# Design review: a nanobody against a Flavobacterium KTSC domain-containing protein

The target was a KTSC domain-containing protein from Flavobacterium.

Target sequence: MKLFEFLKLTEEEQYTATWKKGAYVDLYLKDNIAIELYTINNFYVEIYYERYTTERLYKKTFKQGELLDKYLDRIHLKTNPNI

Starting nanobody, numbered sequentially along the chain: EVQLVESGGGLVQPGGSLTLSCAASGFDFSSYKMAWYRQAPGKKRELVAGVWGGRTTDYMDSVKGRFTISRDNAKNSVYLQMNSLRAEDTAVYYCAAGYGPSLFGPYDYWGQGTLVTVSS

Predicted complex (target, then binder):
């Protein structure tokens, strides 16, 4: 699925496509927020949840950028973290 | 028709133990992750523990070391062993079944709940 096709889906269809067809990459936990990172073809989706209730909050879709930096800390041992 | 039926709730003293059971039917049980949630009066429902078909488990920090989740795929059942119970564990406990790689993915099916009361 290309980004163009994903963006034409309804909000609920975008969540469903991410959970069922996305490749799970990582889970990021901070304070009361949990963030799942998925990759779909050549783009990324983050799904934000309330950490304790697991209630879904919102999602973000992106190709590149600083939103990936919090996951790189876990891979690169924080030698060059970008917030 | 999908059904999740919880049992094993009751009144117990602090420091005591209970085992909750959830009997599942109407879906391919071994393909689903199973979880226990709880809801105390006046609070939002919160995740307690989860277990995947491969028997990988995860827990909330507040229950680690005290609670154990397990599943029996042959009996289509999931269990929650609760030890060293505290007053703050008083809640209605719900069984849930869902899809996804973490405990935060969607839960499609929910039971009606079983009440656990911990009182001195």
């Amino acid at each position: 699925m290309k980004l163009f096709e994903f963006l034409k889906l309804t909000e609920e269809e975008q969540y469903t496509a991410t959970w069922k067809k996305g490749a799970y990459v990582d889970l990021y936990l901070k304070d009361n927020i949990a963030i799942e990172l998925y990759t779909i073809n050549n783009f990324y989706v983050e799904i934000y949840y309330e950490r304790y209730t697991t209630e879904r909050l919102y999602k973000k879709t992106f190709k590149q950028g600083e939103l990936l930096d919090k996951y790189l800390d876990r891979i690169h041992l924080k030698t060059n973290p970008n917030i | 028709e999908v059904q999740l039926v919880e049992s094993g709730g009751g009144l117990v003293q602090p420091g005591g133990s209970l085992t909750l059971s959830c009997a599942a039917s109407g879906f391919d049980f071994s393909s689903y992750k199973m979880a226990w949630y709880r809801q105390a009066p006046g609070k939002k429902r919160e995740l307690v523990a989860g277990v995947w078909g491969g028997r990988t488990t995860d827990y909330m920090d507040s229950v680690k070391g005290r609670f154990t989740i397990s599943r029996d795929n042959a009996k289509n059942s999931v269990y929650l062993q609760m030890n060293s119970l505290r007053a703050e564990d008083t809640a209605v406990y719900y069984c849930a079944a869902g899809y996804g790689p973490s405990l935060f993915g969607p839960y499609d099916y929910w039971g009606q709940g079983t009440l656990v009361t911990v009182s001195s």

All structures and binding outcomes here were predicted from modeled complexes, not measured.

## Trial 1: F104W

Binder F104, in CDR3, lay against target L27, L29, A34, Y49, R51 and T54. With F104W, the binder was predicted to bind more strongly than the starting design, and the variant became the parent, the base for further substitutions. Tryptophan kept those contacts and added a hydrogen bond to the target R51 backbone. The indole probably suited this largely hydrophobic patch by combining a broad ring with an NH donor that phenylalanine lacks.

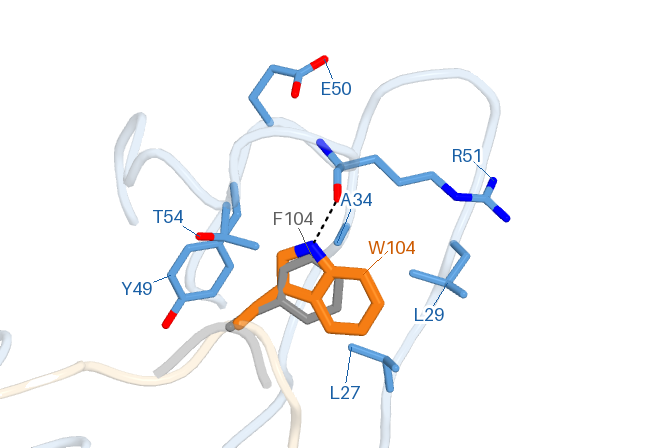
F104W, with the old side chain gray, the new one orange and target residues, including L27, Y49 and R51, blue. The close-ups each come from a single predicted structure, whose polar contacts are dashed; the text follows the consensus of the predictions, so the two can differ.

## Trial 2: P106Y

Binder P106, in CDR3, rested on target W19. Against the parent, P106Y was computed to bind more weakly and was dropped. Tyrosine still touched W19, so the contacts did not explain the loss. Proline's restraint on the backbone may have helped shape the loop.

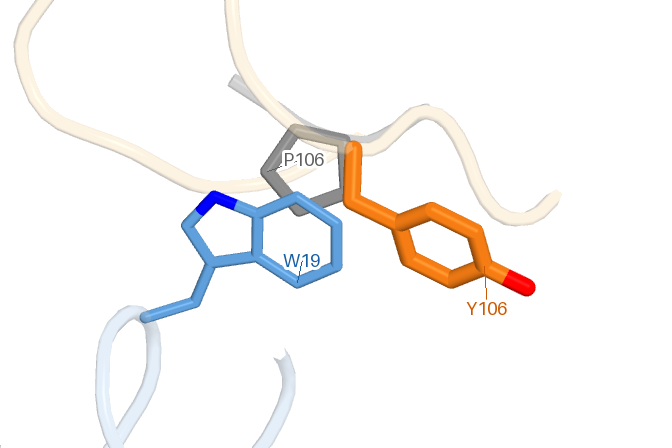
P106Y beside target W19.

## Trial 3: W104L and P106S

Binder W104 covered the hydrophobic patch, and P106 touched target W19. In the W104L/P106S variant, predicted recognition was far poorer, and the parent stayed.

Leucine contacted target E36, Y49 and T54 but lost L27, L29, A34 and the R51 hydrogen bond, while serine only grazed W19. The binder shifted, and new contacts elsewhere did not compensate. Reduced coverage of the patch was a plausible cause, although neither substitution was isolated.

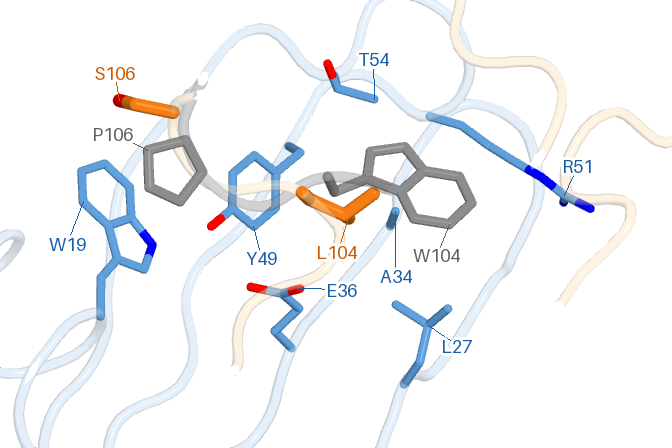
W104L and P106S with target residues including W19, E36, Y49 and T54.

## Trial 4: Y99V and S102Q

In CDR3, binder Y99 touched target W19 and K20, and binder S102 hydrogen-bonded to target E36. Following Y99V and S102Q, the modeled complex showed greatly impaired binding, and both were discarded.

Valine made no lasting contact. Glutamine lay against target Y24, E36 and Y38 without serine's hydrogen bond. Either loss could have mattered, despite new bonds to E36 from the backbone of binder W104 and G105.

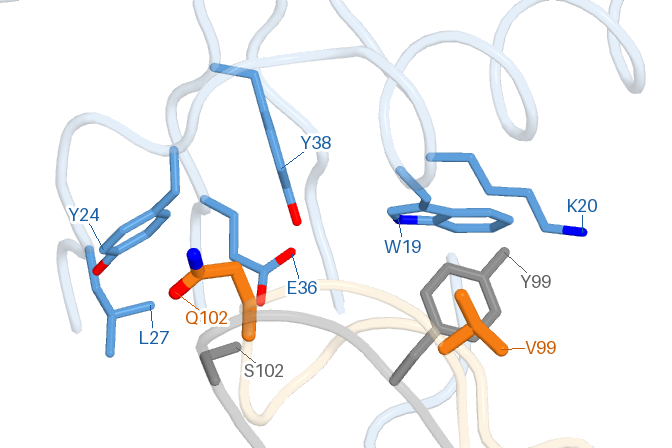
Y99V and S102Q with target residues including W19, K20, Y24 and E36.

## Trial 5: S102D and W104N

Binder S102 bonded to target E36, and W104 occupied the neighboring patch. The prediction for S102D with W104N was a large loss of binding, so the parent stood. The variant could not be placed reliably on the target. Aspartate may have repelled E36, and asparagine offered little hydrophobic surface.

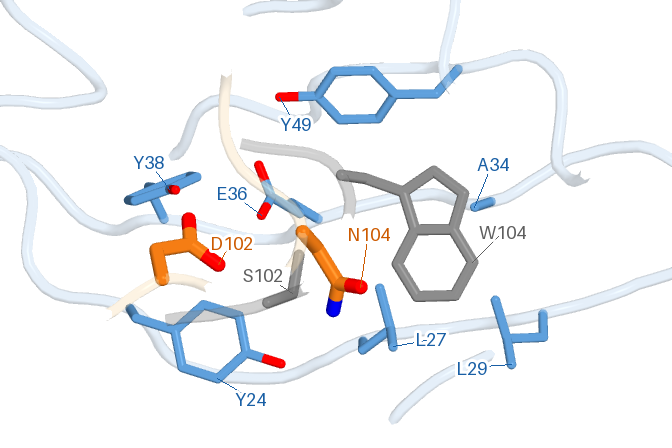
S102D and W104N laid onto the parent's pose, near target L27, E36 and Y49.

## Trial 6: L103S

Binder L103, in CDR3, only brushed target T54. With L103S, the nanobody was expected to bind far less strongly, and the substitution was rejected. No dependable binding arrangement emerged. Leucine's slight contact did not explain so large an effect; it may instead have supported the loop's conformation.

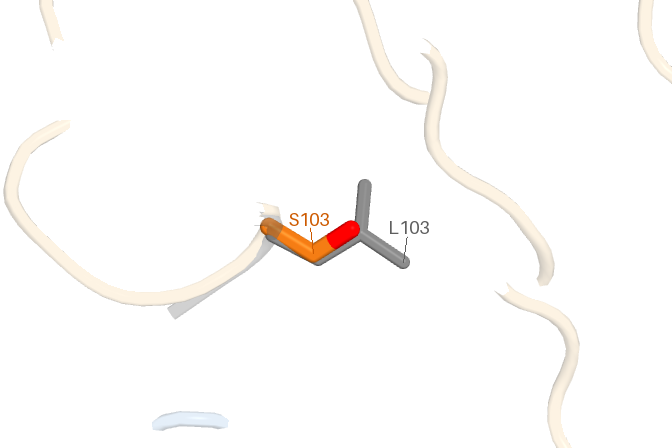
L103S, with no target residue close enough to be drawn.

## Trial 7: S102G and G105K

Binder S102 hydrogen-bonded to target E36, while G105, also in CDR3, skimmed target W19, E36 and Y49. Compared with the parent, S102G with G105K gave stronger predicted binding, and both were carried forward.

Lysine lay against target W19, and glycine kept only faint contacts. Target E36 now bonded to the binder L103 backbone and touched W104, and binder E46 met target Y52. Binder Y99 lost its contacts, and P101 left target Y38. Glycine may have let the loop resettle while lysine's long aliphatic stem covered W19, but their contributions were not separated.

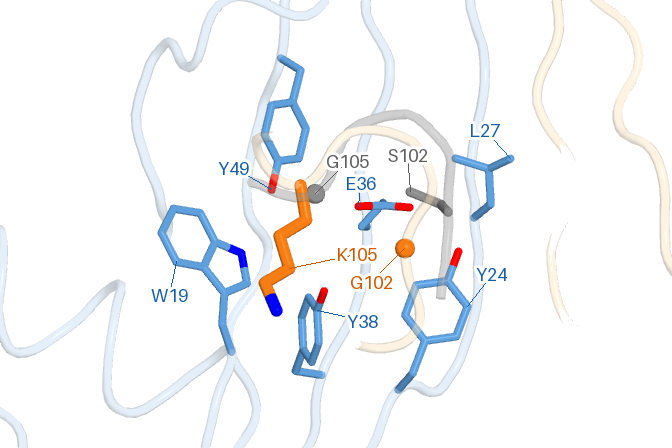
S102G and G105K with target residues including W19, Y24, E36 and Y38.

## Trial 8: W104D and P106M

In the new parent, binder W104 still filled the hydrophobic patch and P106 still met target W19. Modeled recognition was far poorer in the W104D/P106M variant, which was set aside. Its position on the target was uncertain. Burying a charge in the patch would probably be costly, and removing proline may have loosened the loop.

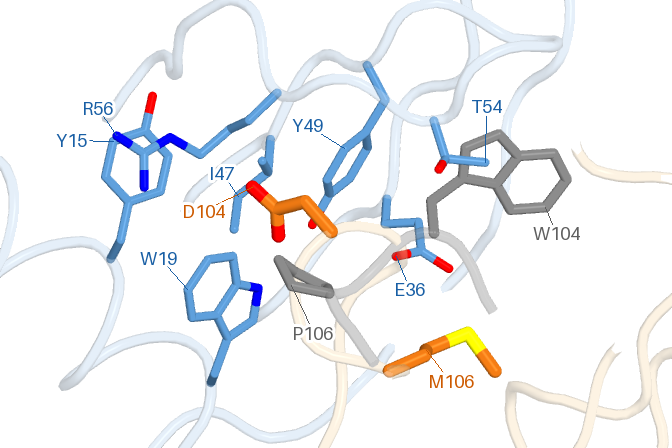
W104D and P106M laid onto the parent's pose, near target W19, E36 and Y49.

## Trial 9: K105N and P106L

Binder K105 and P106 both leaned on target W19. After K105N and P106L, computed binding was severely impaired, and the parent was retained. No trustworthy complex was obtained. The pair removed both lysine's reach and proline's rigidity, either of which might have held the loop against W19.

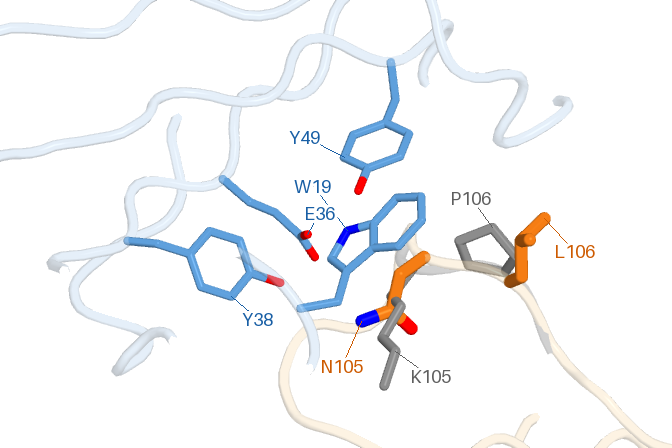
K105N and P106L with target W19, E36, Y38 and Y49.

## Trial 10: K105Y

Binder K105 lay against target W19. The predicted result of K105Y was a large loss of binding, and it was not kept.

Tyrosine also touched W19, binder D61 gained a salt bridge to target R51, and binder P101 regained target Y38. These contacts did not account for the loss. Lysine's flexibility, or its positive charge near target E36, may have mattered more than ring contact.

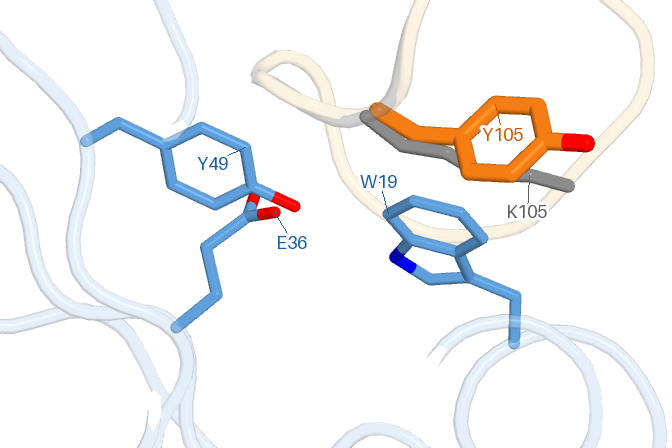
K105Y with target W19, E36 and Y49.

## Trial 11: S31N

Binder S31, in CDR1, had no persistent target contact. With S31N, the binder was predicted to bind about as strongly, and the parent was left unchanged. Asparagine made no stable contact either, consistent with a position outside the interface.

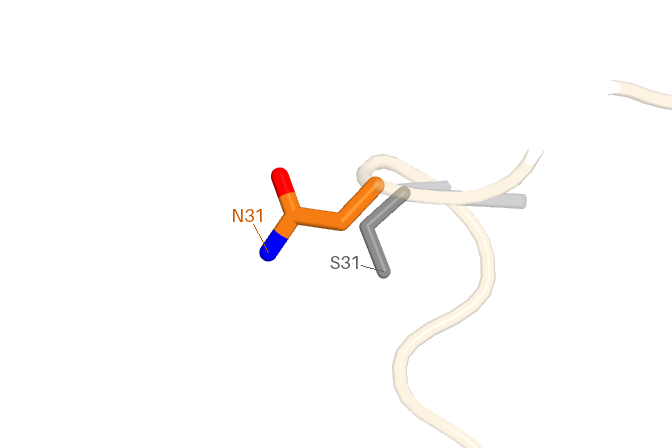
S31N, with no target residue near enough to be shown.

## Trial 12: W104R and K105I

Binder W104 spanned the patch and bonded to the target R51 backbone, while K105 touched target W19. Relative to the parent, W104R with K105I was far weaker in predicted binding and was dropped. Its contacts could not be assigned with confidence. Arginine is large, but its charged tip probably matched target L27, L29 and A34 poorly; isoleucine may have added to the cost.

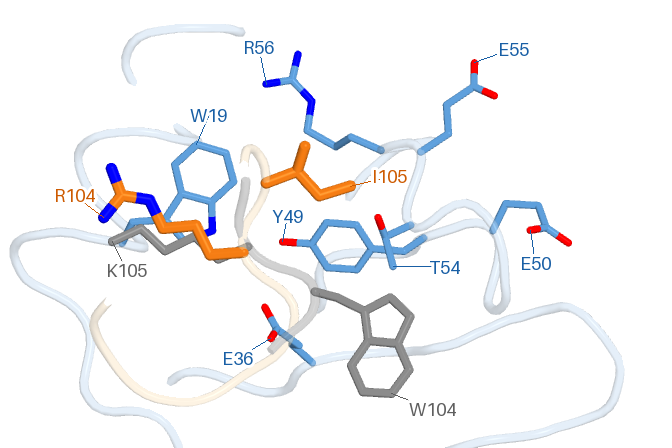
W104R and K105I with target residues including W19, E36, Y49 and T54.

## Trial 13: W104Q and K105E

Binder W104 touched target E36 as well as the patch, and K105 met target W19. In the W104Q/K105E variant, computed recognition was much poorer, and the parent remained. No well-defined placement was found. Glutamine lacked the aromatic surface, and glutamate may have brought an unfavorable charge near E36.

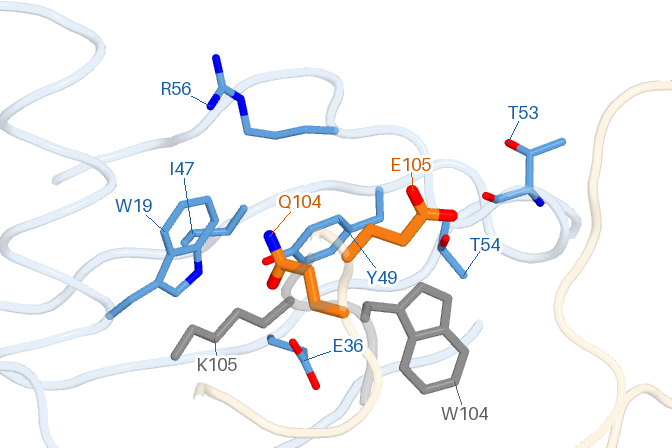
W104Q and K105E laid onto the parent's pose, near target W19, E36 and Y49.

## Trial 14: K105V and P106W

Binder K105 and P106 shared the contact with target W19. Following K105V and P106W, predicted binding fell sharply, and neither was adopted. The modeled arrangement was too uncertain to interpret. A branched valine followed by a bulky tryptophan may have distorted this end of the loop.

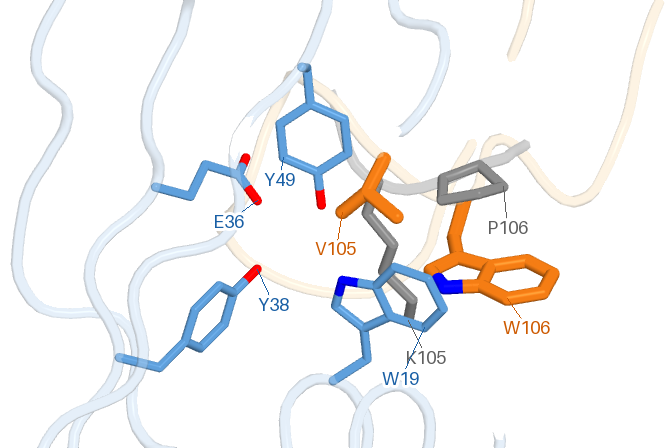
K105V and P106W with target W19, E36, Y38 and Y49.

## Trial 15: W104Y and K105G

Binder W104 reached across the patch to target L29, and K105 rested on target W19. The forecast for W104Y with K105G was a large loss of binding, so the parent stayed.

Tyrosine preserved most patch contacts and the hydrogen bond to target R51, but missed L29. Glycine hardly reached W19. Binder K44 lost a salt bridge to target E55, while binder D61 gained one to R51. Thinner packing at either substituted position could have been responsible.

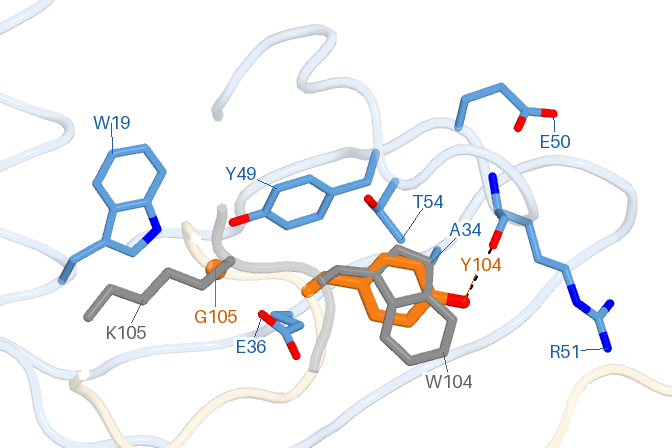
W104Y and K105G with target residues including W19, A34, Y49 and R51.

## Trial 16: W52Q and D58L

Binder W52 and D58, both in CDR2, made no sustained target contact. With W52Q and D58L, the nanobody was predicted to bind more strongly, and this variant became the parent.

Glutamine stayed clear of the target, and leucine just grazed target L27. In the binder framework, M60 gained contact with target Y52 and D61 formed a salt bridge with target R51. The benefit may therefore have been indirect, through better seating of the framework, and could not be assigned to either substitution.

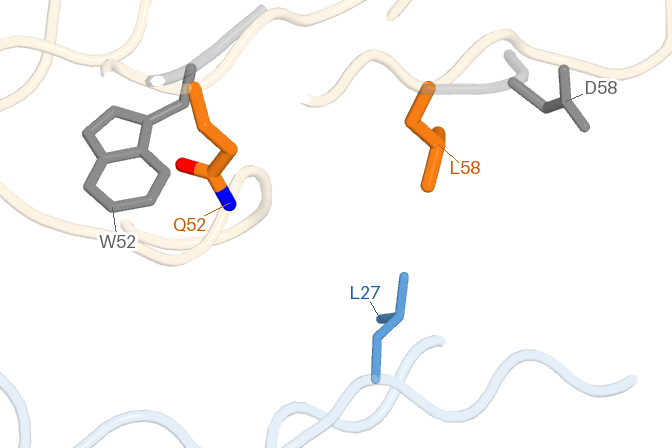
W52Q and D58L with target L27.

## Trial 17: W104T and K105L

Binder W104 held the patch, while K105 touched target W19 and now bonded through its backbone to target E36. Against this parent, W104T with K105L showed far weaker modeled binding and was rejected. No credible binding geometry emerged. Threonine was probably too small for the patch, and leucine removed a possibly useful charge.

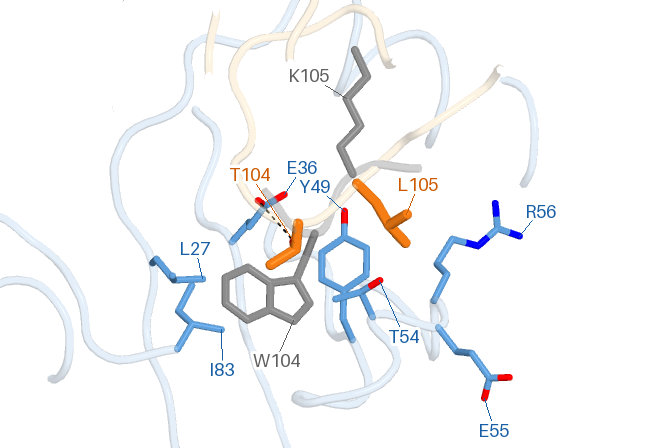
W104T and K105L with target residues including L27, E36, Y49 and T54.

## Trial 18: W104S

Binder W104 contacted target L27, L29, A34, E36, Y49 and T54 and bonded to the R51 backbone. In the W104S variant, predicted recognition was far poorer, and tryptophan was retained.

Serine hydrogen-bonded to target W19 and E36 and touched I47 and Y49, but left L27, L29 and A34. Binder K105 also lost its backbone bond to E36. New polar contacts apparently could not replace the indole's hydrophobic coverage.

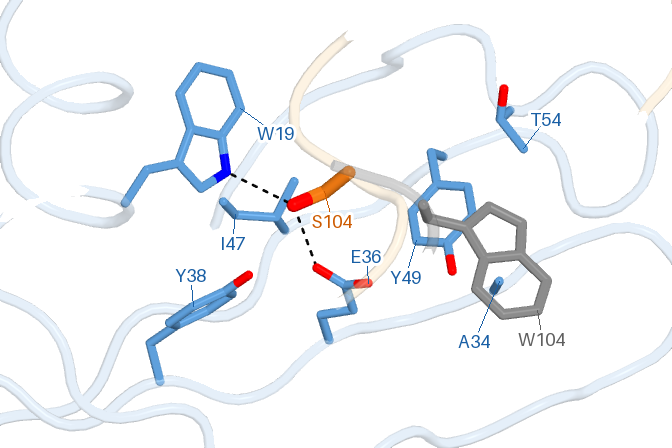
W104S with target residues including W19, E36, I47 and Y49.

## The final design and what the predictions favored

The best design came from trial 16 and carried W52Q, D58L, S102G, F104W and G105K. It was predicted to bind far better than the starting nanobody, with a confidently modeled interface.

Final sequence: EVQLVESGGGLVQPGGSLTLSCAASGFDFSSYKMAWYRQAPGKKRELVAGVQGGRTTLYMDSVKGRFTISRDNAKNSVYLQMNSLRAEDTAVYYCAAGYGPGLWKPYDYWGQGTLVTVSS

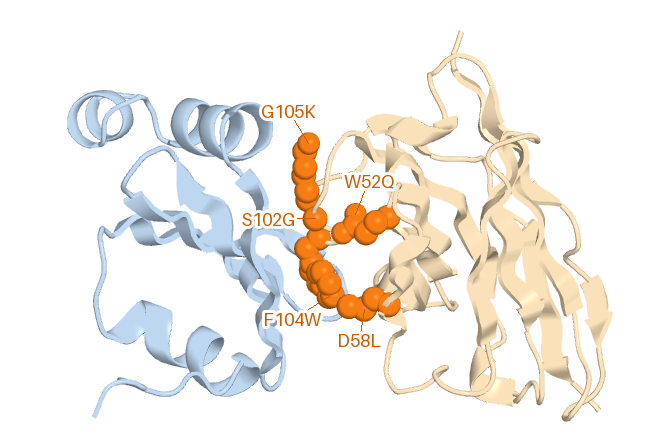
The whole final complex, with the target pale blue, the binder pale orange and side chains that differ from the start as orange spheres.

The predictions favored tryptophan at binder position 104, covering the target patch around L27, L29, A34 and Y49 and bonding to the R51 backbone. Phenylalanine served less well, and serine far less well. Other replacements also fared badly, though always alongside a second substitution.

Around this anchor, they favored a long, flexible, positive K105 and a rigid P106 against target W19, a small G102 (introduced together with K105), and a hydrophobic L103. In this loop, the L103 and K105 backbones bonded to target E36, and P101 touched target Y24.

The binder framework carried the rest: Y37 bonded to target T54, K44 paired with target E55, D61 paired with target R51, and E46, M60 and the L47 backbone engaged target Y52. These positions were never varied, so their preferences remained untested. In CDR2, Q52 and L58 were favored as a pair.

The predictions argued against small or charged residues at binder position 104, serine at 103, tyrosine at 105 or 106, and judging a substitution by added contacts alone.